The target was small ribosomal subunit protein bS6 from the Patescibacteria group.

Target sequence (residues unprefixed): MKENKIKYQIVVVLDPKVEKKEVFIDKIGDFIDGMGAKVAKKENLGTKELAYEIKENNKADFWILNVESEKNLKFNDFNVFLNREVNVIRYLILK

Starting antibody Fv (heavy chain H:, light chain L:, each numbered sequentially): VH: QVQLVQSGAEVKKPGASVKVSCKAFGYRFILYGIHWVRQAPGQGLEWVGWINLILDKTKYAQKFQGRVTMTRDTSISTAYMELSRLRSDDTAVYYCAREGSHGDNPWSDVWGQGTMVTVSS VL: DIQMTQSPSSVSASVGDRVTIACRASQDIDDYLNWYQQRPGKAPQLLIYAADNLQSGVPSRFSGSGSGTDFTLTINSLQPEDFATYYCQQTDSDTSTFGGGTKLEIK

In silico complex, binder last:
């Protein structure tokens, strides 16, 4: 059976002080499941420096969620969800 | 202040390559992608491609596939675009622009000053 | 590639006029459309993102509307600084495209 799945990479950049980061990432995954998609893989890239010239709050924890879907996803509600999360420094949705 | 500063104007012969730099100031460089857009004299804007700085992942417009390479050096907060096998119709101003969006709708909120590349015999 | 068609290619207007610029996509792009202003000799500047969201610092006389394939940029009560070229940009596909531009000239 030939699969014609649409693939997304969702990059989530977290405040390094967030406790139980995996639980929070699972919450994001649950939201994605509710959109009718599947999180095929989660990757923690670890804590990284953001810029050499910025001395305060210059680190963040980076996660990638690899997402598969049968259809093009609409991210309007997802954007509302993540924009309310104070622990999310930035997120990106890459197709 | 958030700013992108590009390398200076270049004059090249057909068949040569050009590498344009784009240095970022005043923001967390790795968090934002970089788009490259060109504009031939008297013409409109043309998207060349994009680089994601976290993943070092690129996408290029079809007409530039095989001739363009976009890279970055995070140690000096600088993005690069290299265009090879130059032709006279590659004469244009080349802009870098920061991807300012969250989520899935990229927009270019900060632009460099542009770099004129002239390709002539 | 998604083709973006802007109309008109140019328009002459006077200070104080209302101007509407159209942009049509070759396929449904939902609201993945941005508008840019470019003054002569300058880099483009973002005006509108996601069809109808005004960028910070952009005067309220600018507005955007539309979704799907048909989009408009409206400028109410033109000012001298509004005489420029305007571009739409689709961001729905992996590779972005710009419209051909609309040059707004003083009458």

All structures and outcomes were predicted rather than measured, and real binding may differ.

## Trial 1: CDR-H1

We began with H:Y27G and H:F29L, replacing two aromatics. H:Tyr27 had grazed the target's Ala51 and Ile54, and H:Phe29 its Leu50 and Ala51. The pair was predicted to weaken binding greatly, so the starting design remained the template, our running best. No reliable complex emerged. Perhaps these rings mattered more for the loop's shape than for direct contact.

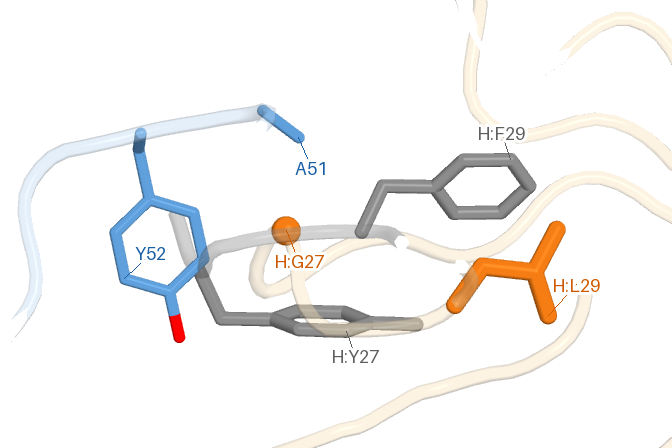
H:Y27G and H:F29L near Ala51 and Tyr52, with old side chains gray, new ones orange and target residues blue. These views use one predicted model apiece and draw its polar contacts as dashes; the text counts only contacts that most of the models share.

## Trial 2: CDR-H3

Next came H:S101W and H:H102I. The H:Ser101 backbone had hydrogen-bonded to Arg90, while H:His102 lay against Arg90 and Tyr91. This variant badly underperformed the template in silico and could not be placed with confidence. Tryptophan may have crowded the loop, though neither replacement was tested alone.

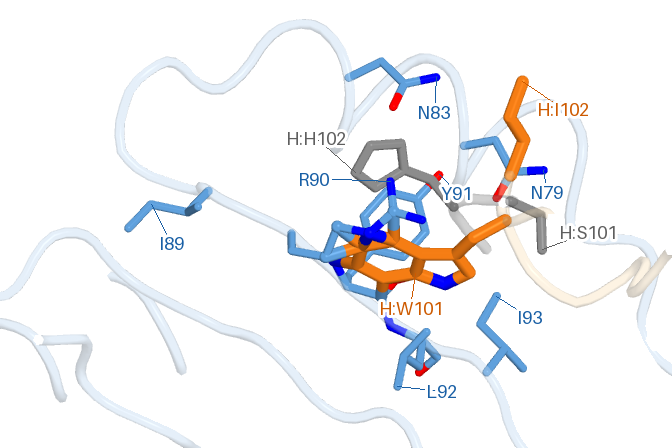
H:S101W and H:H102I beside the target's Arg90 and Tyr91.

## Trial 3: CDR-H1 and CDR-H3

H:Y32W and H:H102Q changed two residues resting on Arg90, the histidine also touching Tyr91. Predicted binding was essentially unchanged, and the template stayed. H:Trp32 still met Arg90, and H:Gln102 touched Tyr91 and hydrogen-bonded to its backbone. Elsewhere, Arg90 gained packing from H:Leu31 but lost a hydrogen bond to the H:Glu99 backbone, so gains and losses may have cancelled.

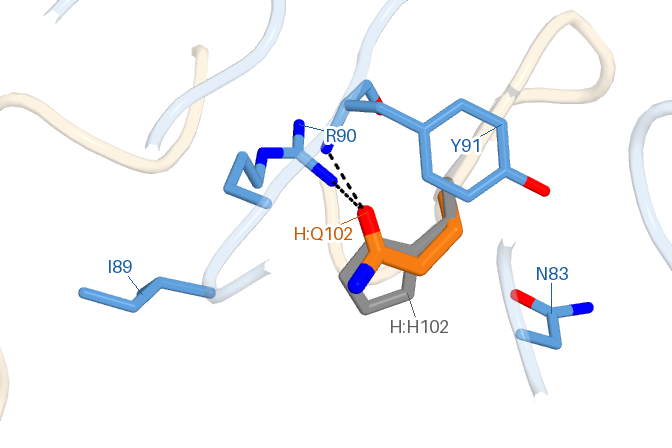
H:H102Q with the target's Asn83, Arg90 and Tyr91.

## Trial 4: CDR-H1 and CDR-H2

H:R28K altered a residue lying against Leu50, and H:I54T one nestled against Val11 and Phe62. Together they were predicted to weaken binding and were dropped. The binding geometry was uncertain, but a smaller, polar threonine plausibly suited that hydrophobic patch less well.

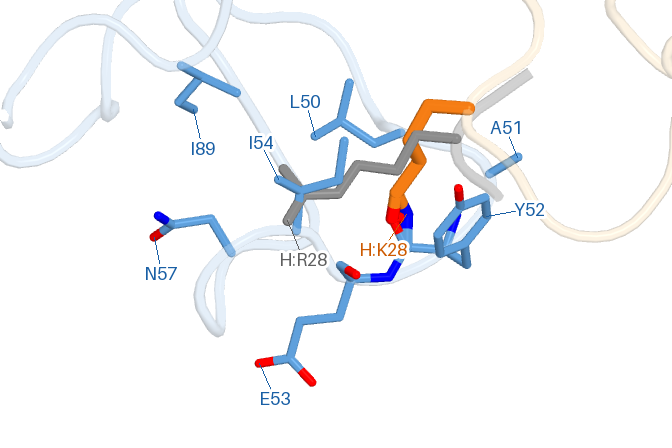
H:R28K near the target's Leu50, Tyr52 and Ile54.

## Trial 5: CDR-H2 and CDR-H3

Before H:K59Y and H:G100Q, the lysine had only brushed Lys95, and the glycine Arg90. In silico, the variant roughly matched the template, which was kept. H:Tyr59 skimmed Leu94 and Lys95, while H:Gln100 hydrogen-bonded to Arg90. However, backbone bonds to Arg90 disappeared, and H:His102 traded that arginine for Asn79 and Asn83. The contacts seemed to rearrange without net benefit.

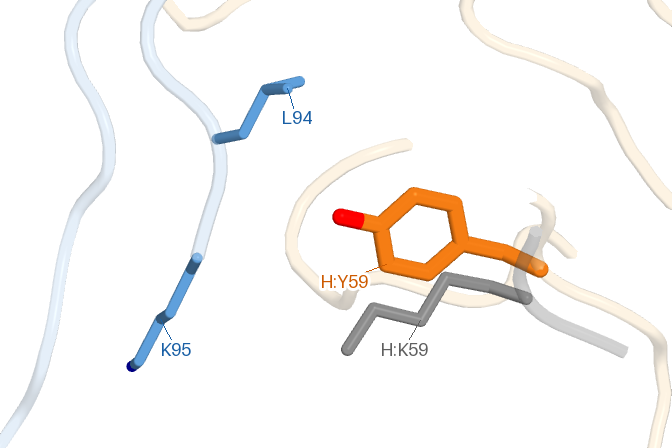
H:K59Y beside the target's Leu94 and Lys95.

## Trial 6: CDR-L3

On the light chain, L:T91D and L:D92Y replaced residues with no persistent target contact. Binding was predicted to weaken sharply, and the template stood. With no dependable complex, contacts could not explain why.

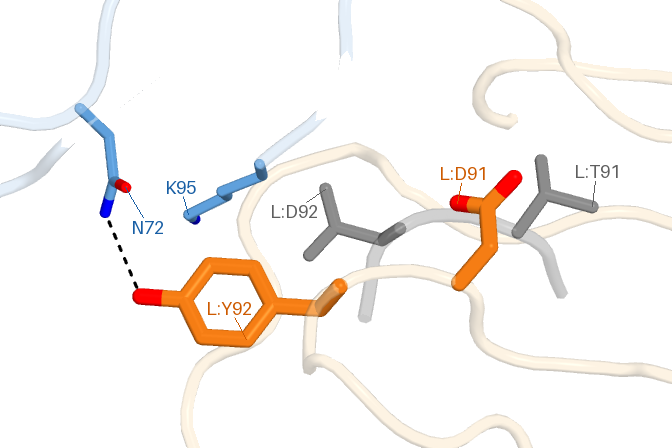
L:T91D and L:D92Y with the target's Asn72 and Lys95.

## Trial 7: CDR-H1 and CDR-H2

Now H:I54T returned, paired with H:L31V. H:Ile54 had covered Val11 and Phe62, while H:Leu31 touched Val13 and Leu50 and hydrogen-bonded through its backbone to Arg90. The pair underperformed heavily in silico and was discarded. No trustworthy arrangement was found; shrinking both side chains may have left the hydrophobic surface poorly covered.

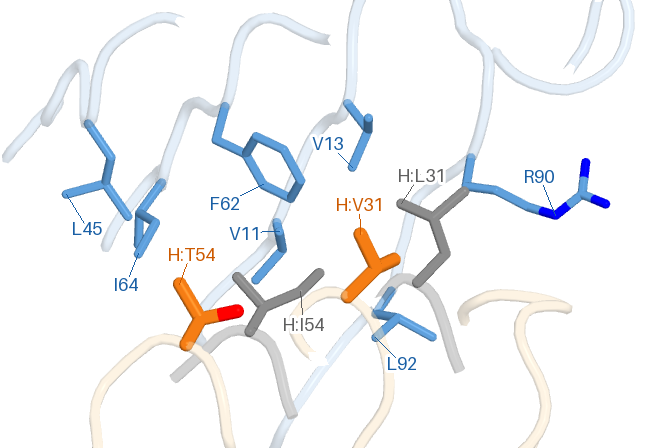
H:L31V and H:I54T near the target's Val11, Val13 and Phe62.

## Trial 8: CDR-H1 and CDR-H3

H:R28P replaced the arginine against Leu50, and H:G100E the glycine grazing Arg90. This variant far outperformed the template in silico and took its place.

H:Pro28 settled against the target's Ile54, and H:Glu100 formed a salt bridge with Arg90. The H:Gly26 backbone bonded to Tyr52, H:Leu31 leaned on Arg90, and H:Asn52 reached Leu94. Meanwhile, H:Ile30 left Leu50, and H:Glu99 and H:Ser101 lost their backbone bonds to Arg90. Charge pairing and a loop stiffened by proline could both have helped, but their shares could not be separated.

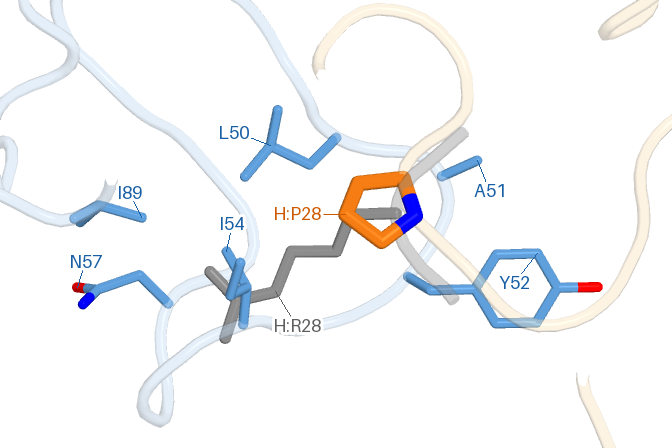
H:R28P near the target's Leu50, Tyr52 and Ile54.

## Trial 9: CDR-H1 and CDR-H3

The updated template received H:G26M and H:H102T. The glycine's backbone had bonded to Tyr52, and the histidine by now touched and hydrogen-bonded to Asn79. The replacements were predicted to strengthen binding, and both were carried forward.

H:Met26 kept the backbone bond and laid its side chain against Tyr52. H:Thr102 touched Asn79 without the hydrogen bond, while H:Gly103 bonded to Ile93, backbone to backbone. Covering the tyrosine and pairing with the target strand may have outweighed the loss.

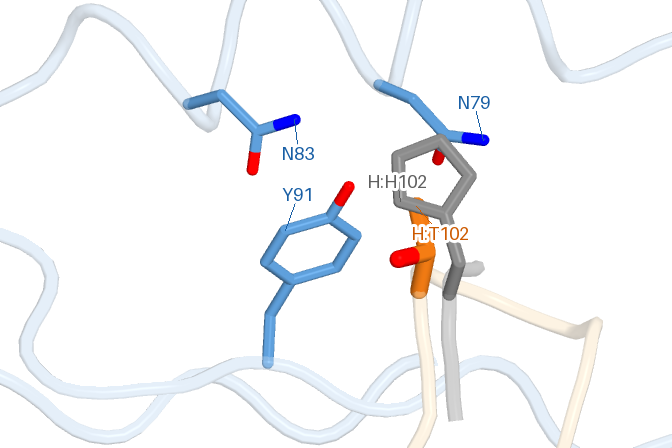
H:H102T with the target's Asn79, Asn83 and Tyr91.

## Trial 10: CDR-H2

H:I54T and H:L55I changed neighbours, the first contacting Val11 and Phe62, the second Gln9, Val11, Ile64 and Leu94. The result underperformed the template in silico. H:Thr54 kept its partners, but H:Ile55 lost Gln9 and Val11, and the H:Gly103 bond to Ile93 vanished. Added polarity and altered branching probably made a poorer fit to these strands.

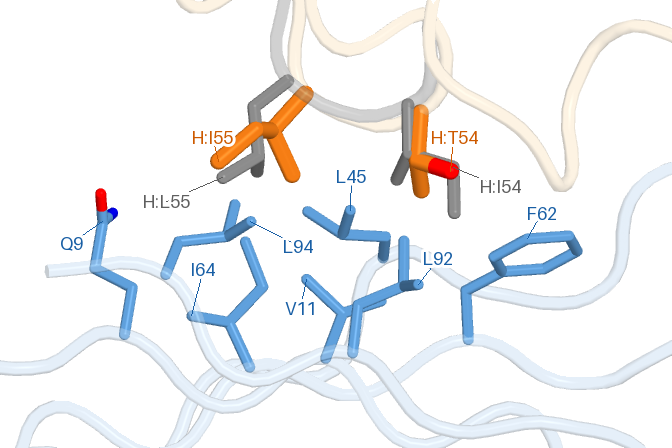
H:I54T and H:L55I near the target's Gln9, Val11, Phe62 and Ile64.

## Trial 11: CDR-H3

With H:E100I and H:T102I, isoleucines replaced the glutamate paired with Arg90 and the threonine against Asn79. A large weakening of binding was predicted, and neither was kept. Each isoleucine only grazed its predecessor's partner. Losing the salt bridge was a likely cause, although the looser Asn79 contact may have contributed.

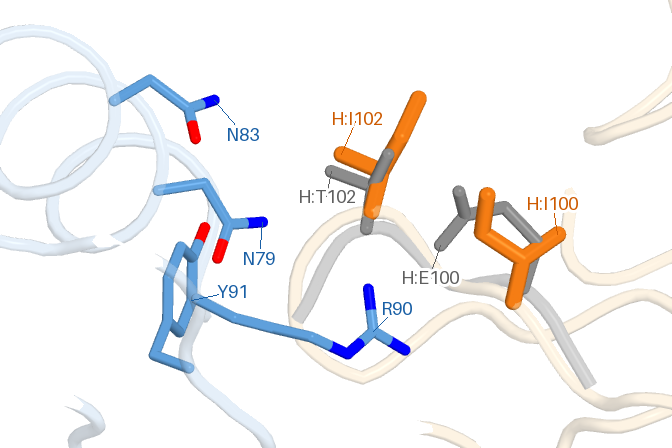
H:E100I and H:T102I with the target's Asn79 and Arg90.

## Trial 12: CDR-H2 and CDR-H3

H:K57R replaced a lysine hydrogen-bonded to Gln9, and H:T102Y the threonine touching Asn79. Outperforming the template in silico, this variant succeeded it. H:Arg57 held Gln9 and also hydrogen-bonded to the Lys95 backbone. H:Tyr102 stayed against Asn79, though H:Gly103 lost its bond to Ile93. Arginine's longer reach, tyrosine's broad ring, or both may have supplied the gain.

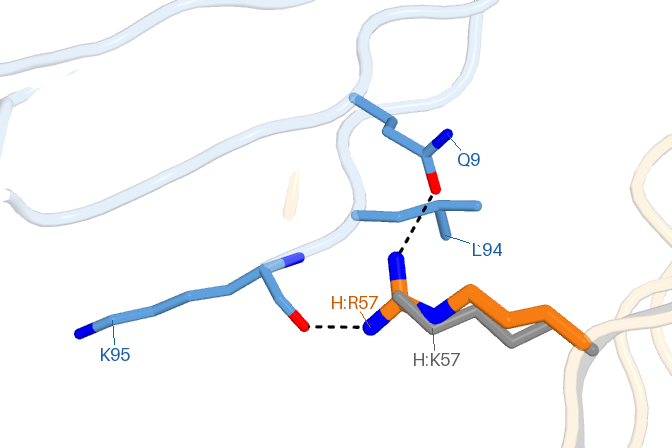
H:K57R beside the target's Gln9, Leu94 and Lys95.

## Trial 13: CDR-H2

Then came H:N52I, at the asparagine touching Leu94, and H:R57N, at the arginine linking Gln9 and Lys95. They were predicted to weaken binding and were set aside. H:Ile52 added Leu92, but H:Asn57 retained only Gln9. H:Leu55 lost Gln9 and Leu94, and H:Lys59 its bond to the Lys95 backbone. New contacts from H:Ile54 to Lys48 and L:Asp92 to Lys95 apparently could not compensate.

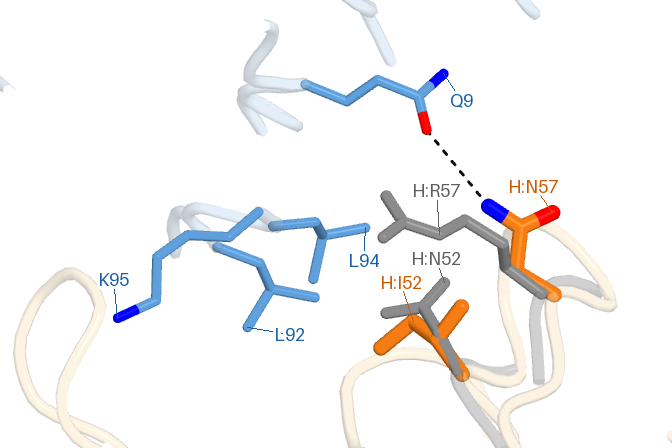
H:N52I and H:R57N with the target's Gln9, Leu92, Leu94 and Lys95.

## Trial 14: CDR-H1 and CDR-H2

H:L31I and H:L55I exchanged leucines for their isomer. H:Leu31 had sat among the target's Val13, Leu50, Ile54, Phe62 and Arg90, and H:Leu55 among Gln9, Val11, Ile64 and Leu94. In silico, the pair underperformed the template. H:Ile31 lost Leu50 and H:Ile55 again lost Gln9 and Val11, though H:Glu99 regained its backbone bond to Arg90. Branching closer to the backbone probably limited the isoleucines' reach.

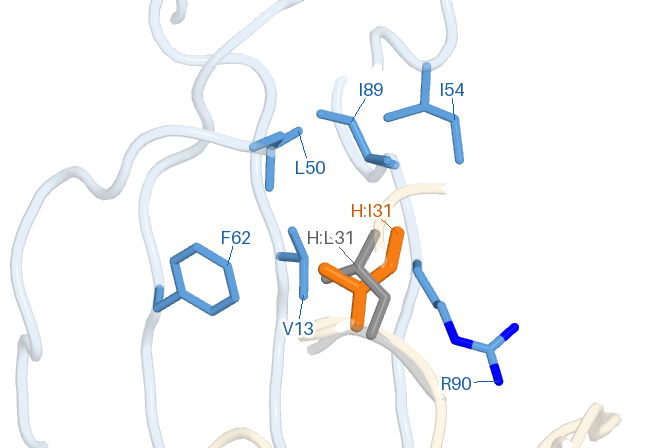
H:L31I among the target's Val13, Leu50, Phe62 and Arg90.

## Trial 15: CDR-H3

H:E99N changed a glutamate in faint contact with Arg90, and H:Y102M the tyrosine against Asn79. Binding was predicted to weaken, leaving the template unchanged. H:Asn99 remained marginal, and H:Met102 only brushed Asn79. Losing the ring, or a negative charge near Arg90, might have been responsible.

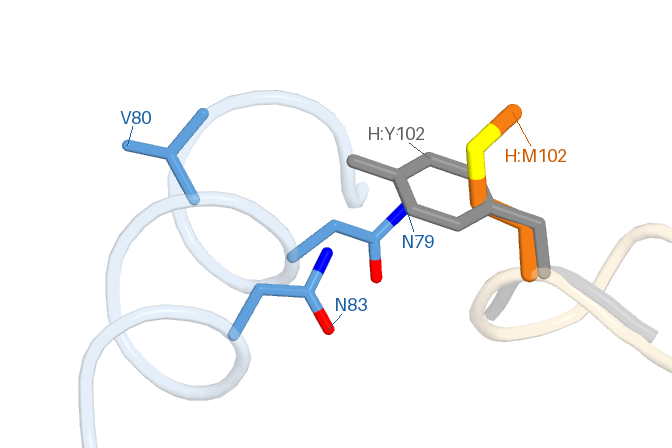
H:Y102M near the target's Asn79, Val80 and Asn83.

## What the predictions favored

The best design came from trial 12 and far outperformed the start in silico. It carried H:G26M, H:R28P, H:K57R, H:G100E and H:H102Y.

Final sequence: VH: QVQLVQSGAEVKKPGASVKVSCKAFMYPFILYGIHWVRQAPGQGLEWVGWINLILDRTKYAQKFQGRVTMTRDTSISTAYMELSRLRSDDTAVYYCAREESYGDNPWSDVWGQGTMVTVSS VL: DIQMTQSPSSVSASVGDRVTIACRASQDIDDYLNWYQQRPGKAPQLLIYAADNLQSGVPSRFSGSGSGTDFTLTINSLQPEDFATYYCQQTDSDTSTFGGGTKLEIK

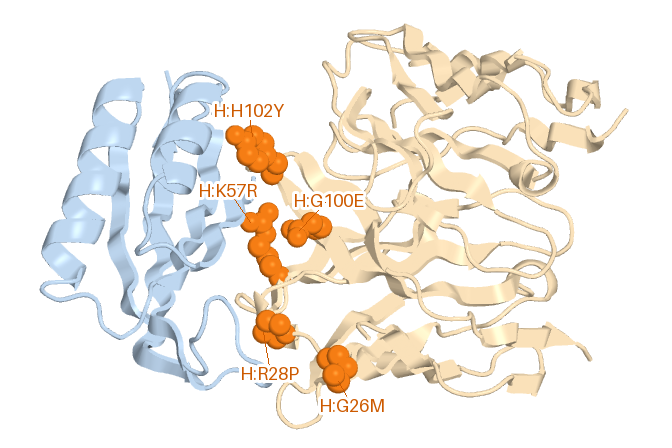
The final complex, with the target pale blue, the binder pale orange and side chains differing from the start as orange spheres.

The heavy chain carried the modelled interface. The predictions favored hydrophobic H:Leu31, H:Ile54 and H:Leu55 over the strands bearing Val11, Val13, Phe62 and Ile64, with H:Trp50 and H:Asn52 against Leu94. Nonpolar H:Met26 and H:Pro28 met the target's loop at Tyr52 and Ile54. At polar sites, they favored acidic H:Glu100 and aromatic H:Tyr32 at Arg90, the long hydrogen-bond donor H:Arg57 between Gln9 and Lys95, and the H:Tyr102 ring against Asn79.

Because replacements came in pairs, individual preferences remained inferences. Still, the predictions argued against shrinking or rebranching the central hydrophobic residues, removing negative charge near Arg90, and assuming that residues with little target contact, such as H:Tyr27, H:Phe29, L:Thr91 and L:Asp92, were free to change.